# Mutating a nanobody against a helical surface of a Telluria protein

The nanobody covered a mostly helical surface of a cytoplasmic protein from the Telluria group. Nonpolar side chains and exposed glycines lay in the middle, with charged residues around them and the C-terminal loop to one side.

Target sequence: MKTEVAQELSNQLSDILGQLDNSVRLVMENCKEEEFHSFREGIGKVMGALVLDVMEPLYATNPEVKPADYA

Starting nanobody (VHH): QVQLQESGGGLVQPGGSLRLSCTASESTLSILFRGWYRQISGKERELVARILVMIDDPDYSDSVKGRFTITRDNTKNTVYLQMNSLKRGDTAVYYCNALLVRDHQLTGIWGQGTQVTVSS

Co-folded model of the target and the binder:
């Protein structure tokens, strides 16, 4: 993948990951504990898949866009 | 700022067991993964085990499957690596790791490392 495209993808995917994290905080702060645990479990699976199945393969193909302290 | 502290390394005979501990200085919802990596002398750091924190879903490298187990204690912000049936090839510095989201970025946090030596 060309570096310009890989960098734009990395930025977009990082922003998506951040918004998913924010959604968990929204539910934690505003909803019942049982709703929070159910939502967090669902979002956790989505965030896990995003990192493992999309972001890690991108970093493997284009290491120049990998965050400095990433694994 | 999250900091990680490993403990539990040491010298053990082949076939023996050790349990490593990794305590995080604080709990945060933004931690996605906790895990263990190791560096065998002369080699690059490699994954040993990691756990997706939100759903307690572990993943292991092939070299340790069936021998090592990763677990969490949420009340102590601590992750454990139970290492059984240790082999000389498991000799390494073991590092704990947390992968978290900070400012919309994946960020890795690393411990200082603890030595595990398997020798008779």

Every structure and binding outcome here came from prediction, with nothing measured. Numbering ran sequentially along each chain, without an antibody scheme. Each mutant was made from, and compared with, the incumbent, the best nanobody up to that point.

## Leucine 52 to asparagine

The predicted affinity of this CDR2 mutant came out ahead, and it became the incumbent. Leu52 had rested against target Gly48, whereas Asn52 hydrogen-bonded to the backbone of target Gly44. Glycine leaves a helix backbone accessible, which probably suited a short amide. Binder Phe33 took over the Gly48 contact, while framework Tyr37 lost target Ala71.

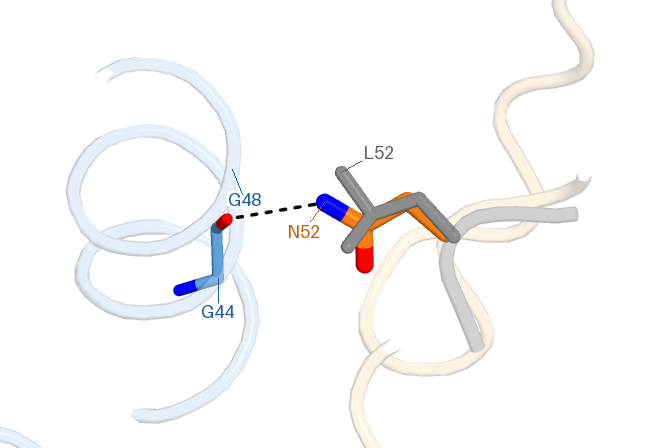
Leucine 52 to asparagine near Gly44 and Gly48, with the old side chain gray, the new one orange and target residues blue. These views use one predicted model apiece and draw its polar contacts as dashes; some don't hold up in repeat predictions, and the text doesn't count them.

## Leucine 32 to isoleucine, asparagine 52 to leucine, isoleucine 55 to valine, threonine 107 to serine

In predicted binding, the advantage went to the incumbent. Ile32 in CDR1 added target Leu17, but Leu52 gave up the hydrogen bond to target Gly44. Val55 also lost Gly44, and Ser107 in CDR3 left target Asp69. Undoing the previous gain was a plausible cause, though not isolated here.

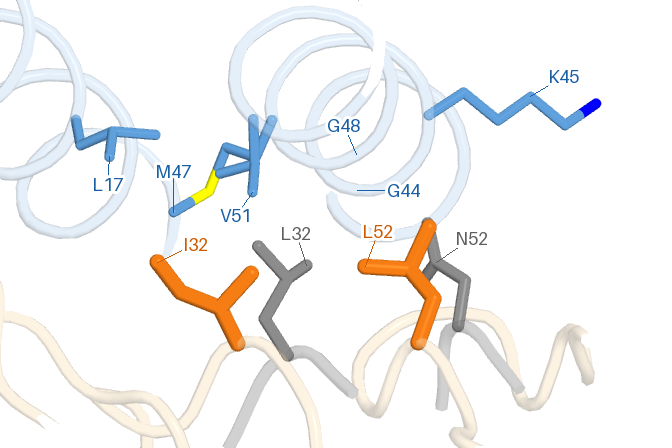
Leucine 32 to isoleucine and asparagine 52 to leucine, with target Leu17, Gly44, Met47 and Gly48.

## Serine 30 to tyrosine, valine 101 to tyrosine, histidine 104 to threonine, glycine 108 to arginine

Once these mutations were made, the modelled interaction was badly undermined, and no reliable complex emerged. Ser30 and His104 had hydrogen-bonded to target Arg25 and Asn22, Val101 had touched target Leu17 and Asp21, and Gly108 had paired backbones with target Asp69. Three much larger side chains may have crowded these sites.

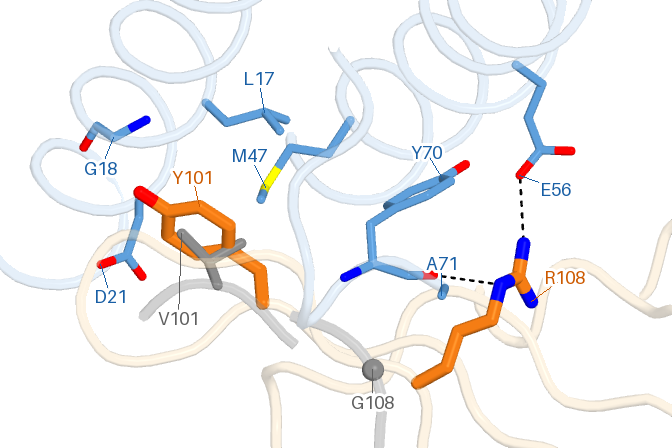
Valine 101 to tyrosine and glycine 108 to arginine, with target Leu17, Asp21, Tyr70 and Ala71.

## Leucine 106 to tyrosine

This CDR3 mutant's computed binding was far weaker than the incumbent's. Leu106 had sat against target Leu17, Val51 and Tyr70. Tyrosine lost Val51 but reached target Pro67 and hydrogen-bonded to target Ser14. The new bond evidently did not compensate, perhaps because a rigid, polar-tipped ring fitted this nonpolar site poorly.

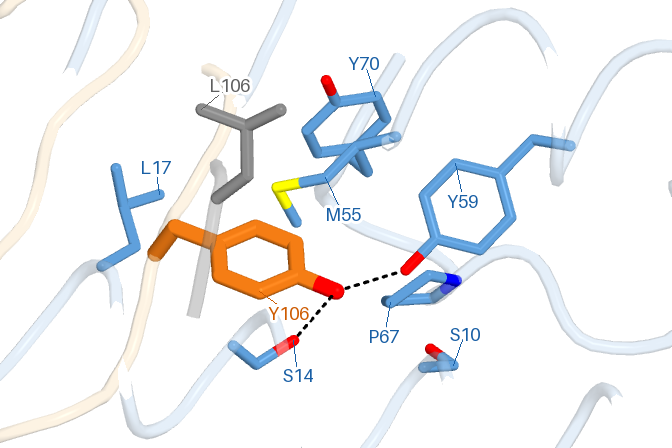
Leucine 106 to tyrosine among target Ser14, Leu17, Pro67 and Tyr70.

## Serine 30 to glutamate, arginine 50 to glycine, isoleucine 55 to leucine, glycine 108 to valine

Introduced into the incumbent, these mutations produced a large loss in predicted binding and left the pose uncertain. Removing Arg50 from CDR2 ruled out its salt bridge to target Glu56, and valine may have disturbed the backbone pairing with target Asp69. Neither effect was tested alone.

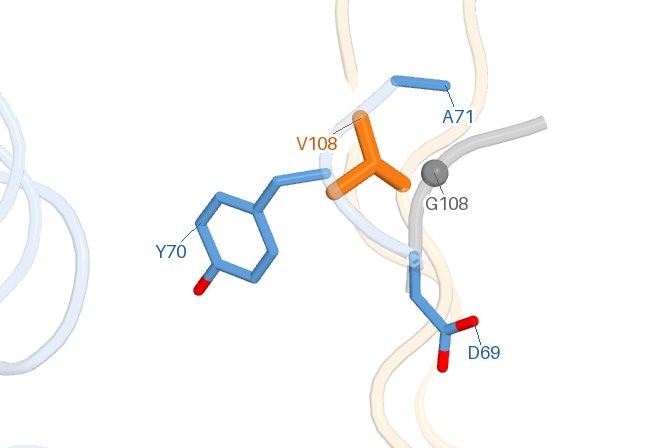
Glycine 108 to valine beside target Asp69, Tyr70 and Ala71.

## Isoleucine 55 to threonine

The mutant's predicted affinity came out about even, so the incumbent stayed. Threonine lost target Glu41 but still lay against target Gly44 and Lys45. This charged edge apparently accepted a smaller, more polar side chain.

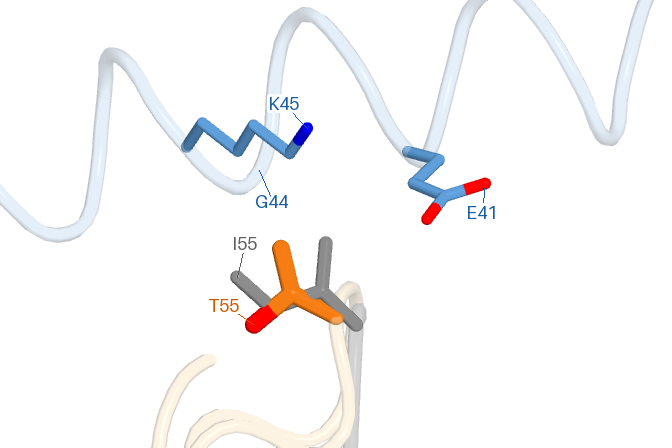
Isoleucine 55 to threonine near target Glu41, Gly44 and Lys45.

## Leucine 32 to phenylalanine, asparagine 52 to arginine, leucine 99 to tyrosine, leucine 106 to asparagine

Computed binding favored the incumbent by a wide margin, and the mutant could not be placed reliably. The three leucines had covered target Leu17, Met47, Val51 and Tyr70, while Asn52 had bonded to target Gly44. Added bulk and polarity probably spoiled this fit, with no single culprit identifiable.

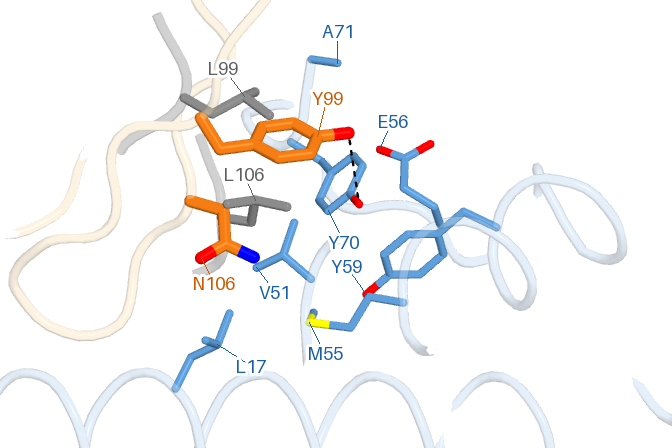
Leucine 106 to asparagine and leucine 99 to tyrosine, with target Leu17, Val51 and Tyr70.

## Leucine 29 to glutamine, methionine 54 to tyrosine, valine 101 to aspartate, leucine 106 to isoleucine

With these mutations, the predicted interaction was weakened. Gln29 and Tyr54 both hydrogen-bonded to target Asp21, but lost target Phe36 and Ile43, respectively. Asp101 left target Leu17 and put a negative charge near Asp21, while Ile106 kept leucine's partners. Repulsion and lost nonpolar packing likely outweighed the new bonds.

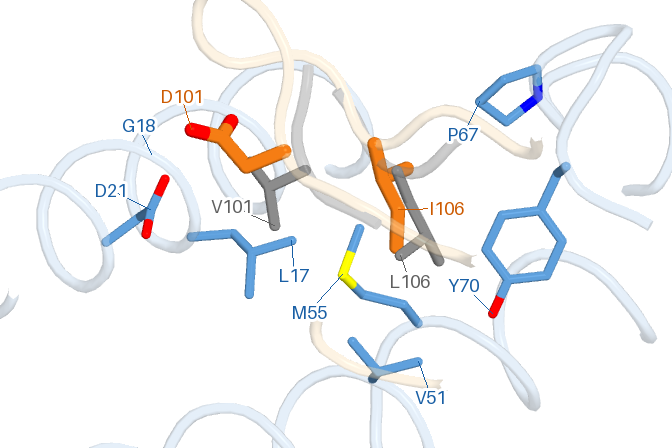
Leucine 106 to isoleucine and valine 101 to aspartate, with target Leu17, Asp21, Val51 and Tyr70.

## Phenylalanine 33 to glutamine, histidine 104 to lysine, glutamine 105 to methionine, threonine 107 to histidine

This mutant's modelled binding was much weaker than the incumbent's, with no dependable pose. Phe33 in CDR1 had covered target Gly48, Val51 and Leu52, a patch probably ill suited to glutamine. The three accompanying CDR3 mutations could also have contributed.

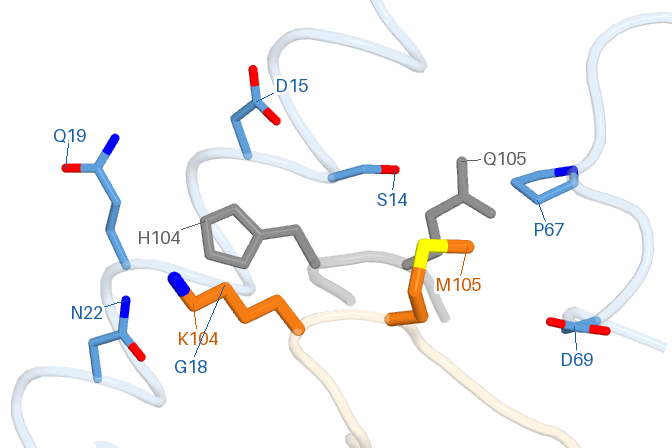
Histidine 104 to lysine and glutamine 105 to methionine, with target Asp15, Gly18, Asn22 and Pro67.

## Leucine 29 to methionine

This CDR1 mutation produced no net change in predicted binding and was not kept. Methionine met target Met28 and Phe36 as leucine had, suggesting that either nonpolar chain sufficed.

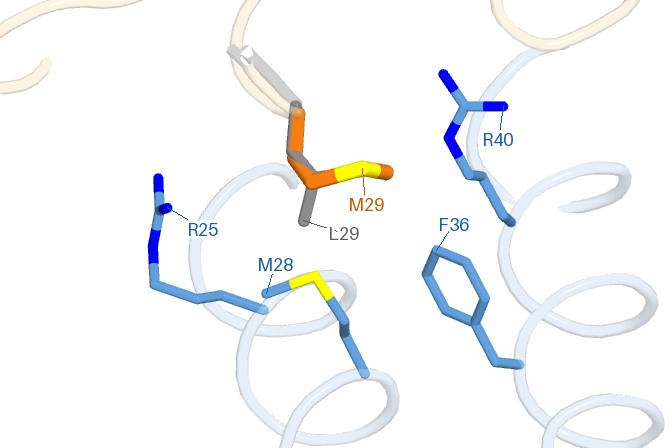
Leucine 29 to methionine beside target Met28 and Phe36.

## Asparagine 52 to isoleucine, valine 101 to tyrosine, histidine 104 to tyrosine, threonine 107 to tyrosine

Predicted affinity fell far behind the incumbent's, and the binder's placement was unresolved. Isoleucine could not make asparagine's bond to target Gly44. The tyrosines may also have overfilled the space between CDR3 and target Leu17, Gly18 and Asp69.

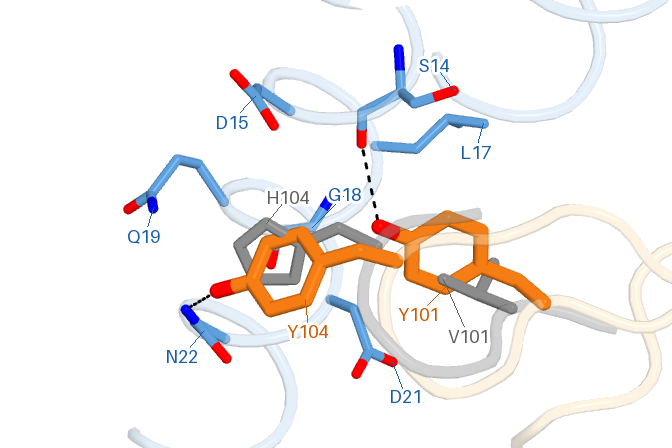
Valine 101 to tyrosine and histidine 104 to tyrosine, with target Leu17, Gly18, Asp21 and Asn22.

## Serine 30 to alanine, arginine 50 to glycine, valine 53 to asparagine, glycine 108 to aspartate

The incumbent held a large advantage in computed binding, and the mutant gave no trustworthy complex. The side chains bonding to target Arg25 and Glu56 were gone, and Asp108 might have repelled target Asp69. Val53 had only grazed target Arg40.

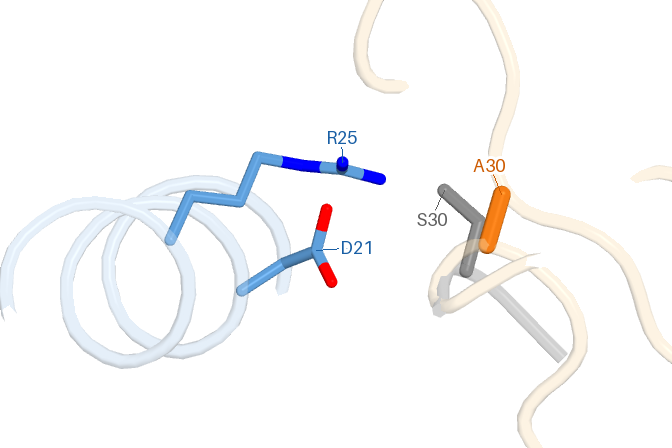
Serine 30 to alanine near target Asp21 and Arg25, with the mutant laid onto the earlier design's pose.

## Serine 30 to glycine, isoleucine 55 to threonine, valine 101 to isoleucine, aspartate 103 to glycine

Once these mutations were made, the predicted interaction was strengthened, and this mutant became the incumbent. Gly30 gave up the side-chain bond to target Arg25, Thr55 again lost target Glu41, and Ile101 kept target Leu17 and Asp21. Neither residue at 103 made steady contact.

Binder Trp110 gained a hydrogen bond to the backbone of target Asp69 as Gly108 lost its own, and Tyr37 regained target Ala71. Isoleucine's extra carbon may have helped, as may removing an acid near an acidic surface. Only Thr55 had been tried alone, and it had tied.

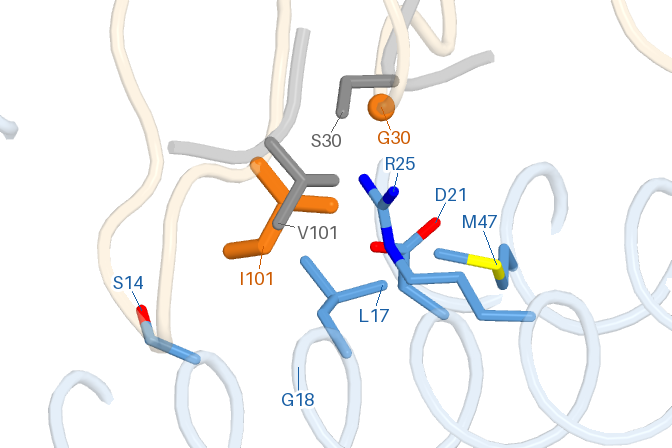
Valine 101 to isoleucine and serine 30 to glycine, with target Leu17, Asp21 and Arg25.

## Aspartate 59 to tyrosine, leucine 99 to isoleucine, isoleucine 101 to proline, glycine 103 to serine

This mutant's computed binding was weaker than the incumbent's. Tyr59 found no steady partner, Ile99 kept target Tyr70, Pro101 added target Met47, and Ser103 brushed target Ser14 and Asp15. These contacts did not explain the loss, though proline may have strained CDR3.

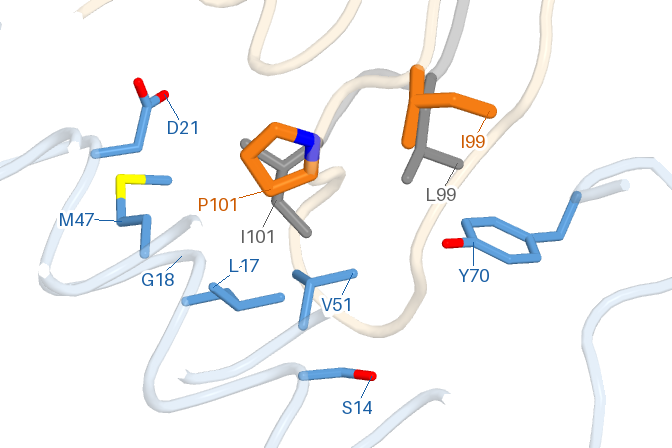
Isoleucine 101 to proline and leucine 99 to isoleucine, with target Leu17, Asp21, Met47 and Tyr70.

## Leucine 32 to isoleucine, threonine 107 to serine

Introduced into the incumbent, this pair produced a gain in predicted binding and was carried forward. Ile32 kept target Met47 and added Leu17, Ser107 skimmed target Ala68, and binder Leu99 gained target Val51. Fuller nonpolar packing was a plausible reason. Both mutations had appeared in an earlier losing mutant, so their companions or that background had probably mattered.

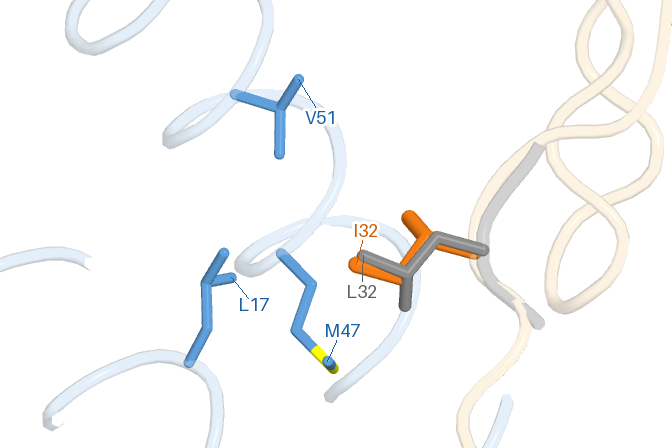
Leucine 32 to isoleucine among target Leu17, Met47 and Val51.

## Isoleucine 32 to leucine, phenylalanine 33 to lysine, leucine 106 to arginine, serine 107 to histidine

The modelled affinity came out far behind, without a credible pose. Phe33 had covered target Val51 and Leu52, and Leu106 had met target Leu17, Pro67 and Tyr70. Burying positive charges against these nonpolar residues was probably costly, although the other mutations could have shared the blame.

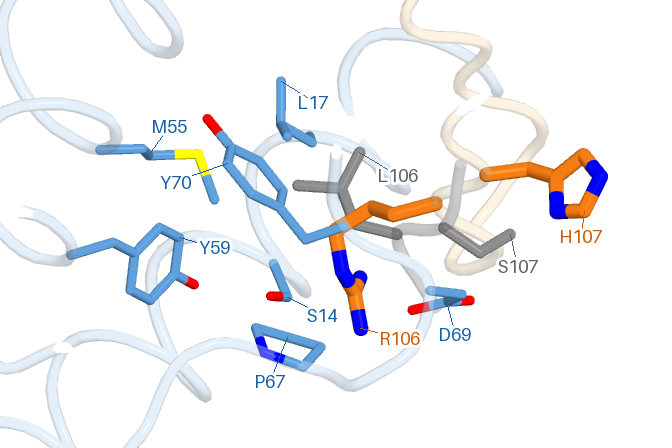
Leucine 106 to arginine and serine 107 to histidine, with target Leu17, Pro67, Asp69 and Tyr70.

## Asparagine 52 to glutamine, glycine 103 to aspartate

Predicted binding strongly favored the incumbent. Gln52 kept the bond to target Gly44, and Asp103 lost only a glancing contact with target Gly18, so the contacts explained little. The longer amide or the restored negative charge may have been responsible.

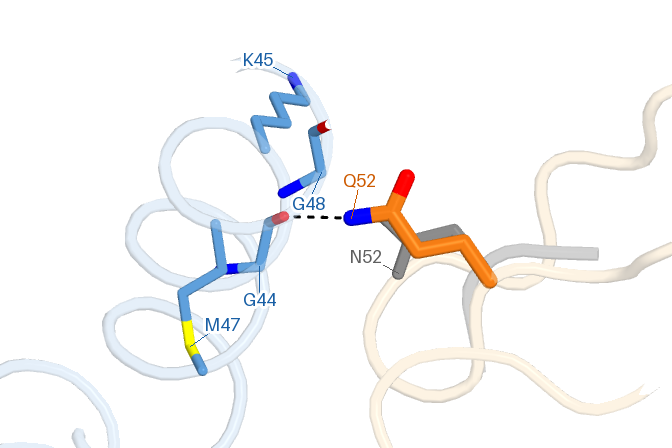
Asparagine 52 to glutamine near target Gly44, Lys45, Met47 and Gly48.

## The resulting nanobody

The best design carried Gly30, Ile32, Asn52, Thr55, Ile101, Gly103 and Ser107. It was predicted to bind far better than the starting nanobody, with a confidently modelled interface.

Final sequence: QVQLQESGGGLVQPGGSLRLSCTASESTLGIIFRGWYRQISGKERELVARINVMTDDPDYSDSVKGRFTITRDNTKNTVYLQMNSLKRGDTAVYYCNALLIRGHQLSGIWGQGTQVTVSS

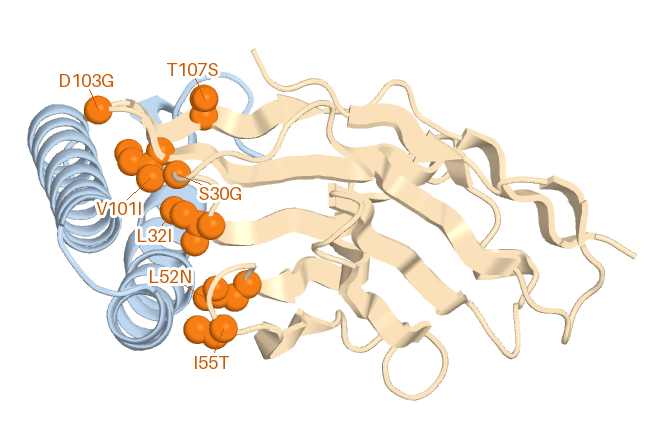
The final complex, with the target pale blue, the binder pale orange and side chains differing from the start as orange spheres.

## What the predictions favored

The predictions favored a nonpolar center. Binder Ile32, Leu99, Ile101 and Leu106 supplied aliphatic chains against target Leu17, Met47, Val51 and Tyr70, while Phe33 covered target Gly48, Val51 and Leu52. Binder Met54 lay on target Ile43 and Met47, and position 29 accepted leucine or methionine against target Met28.

Polar anchors surrounded this center: binder Asn52 to the backbone of target Gly44, Arg50 to target Glu56, and Trp110 to the backbone of target Asp69. Small residues served at binder positions 30, 55, 103 and 107.

The clearest thing to avoid was tyrosine at binder position 106. Evidence from combined mutations also argued against charged or polar residues at 33 and 106, an acid or bulky ring at 101, and replacing Arg50, Asn52 or Gly108.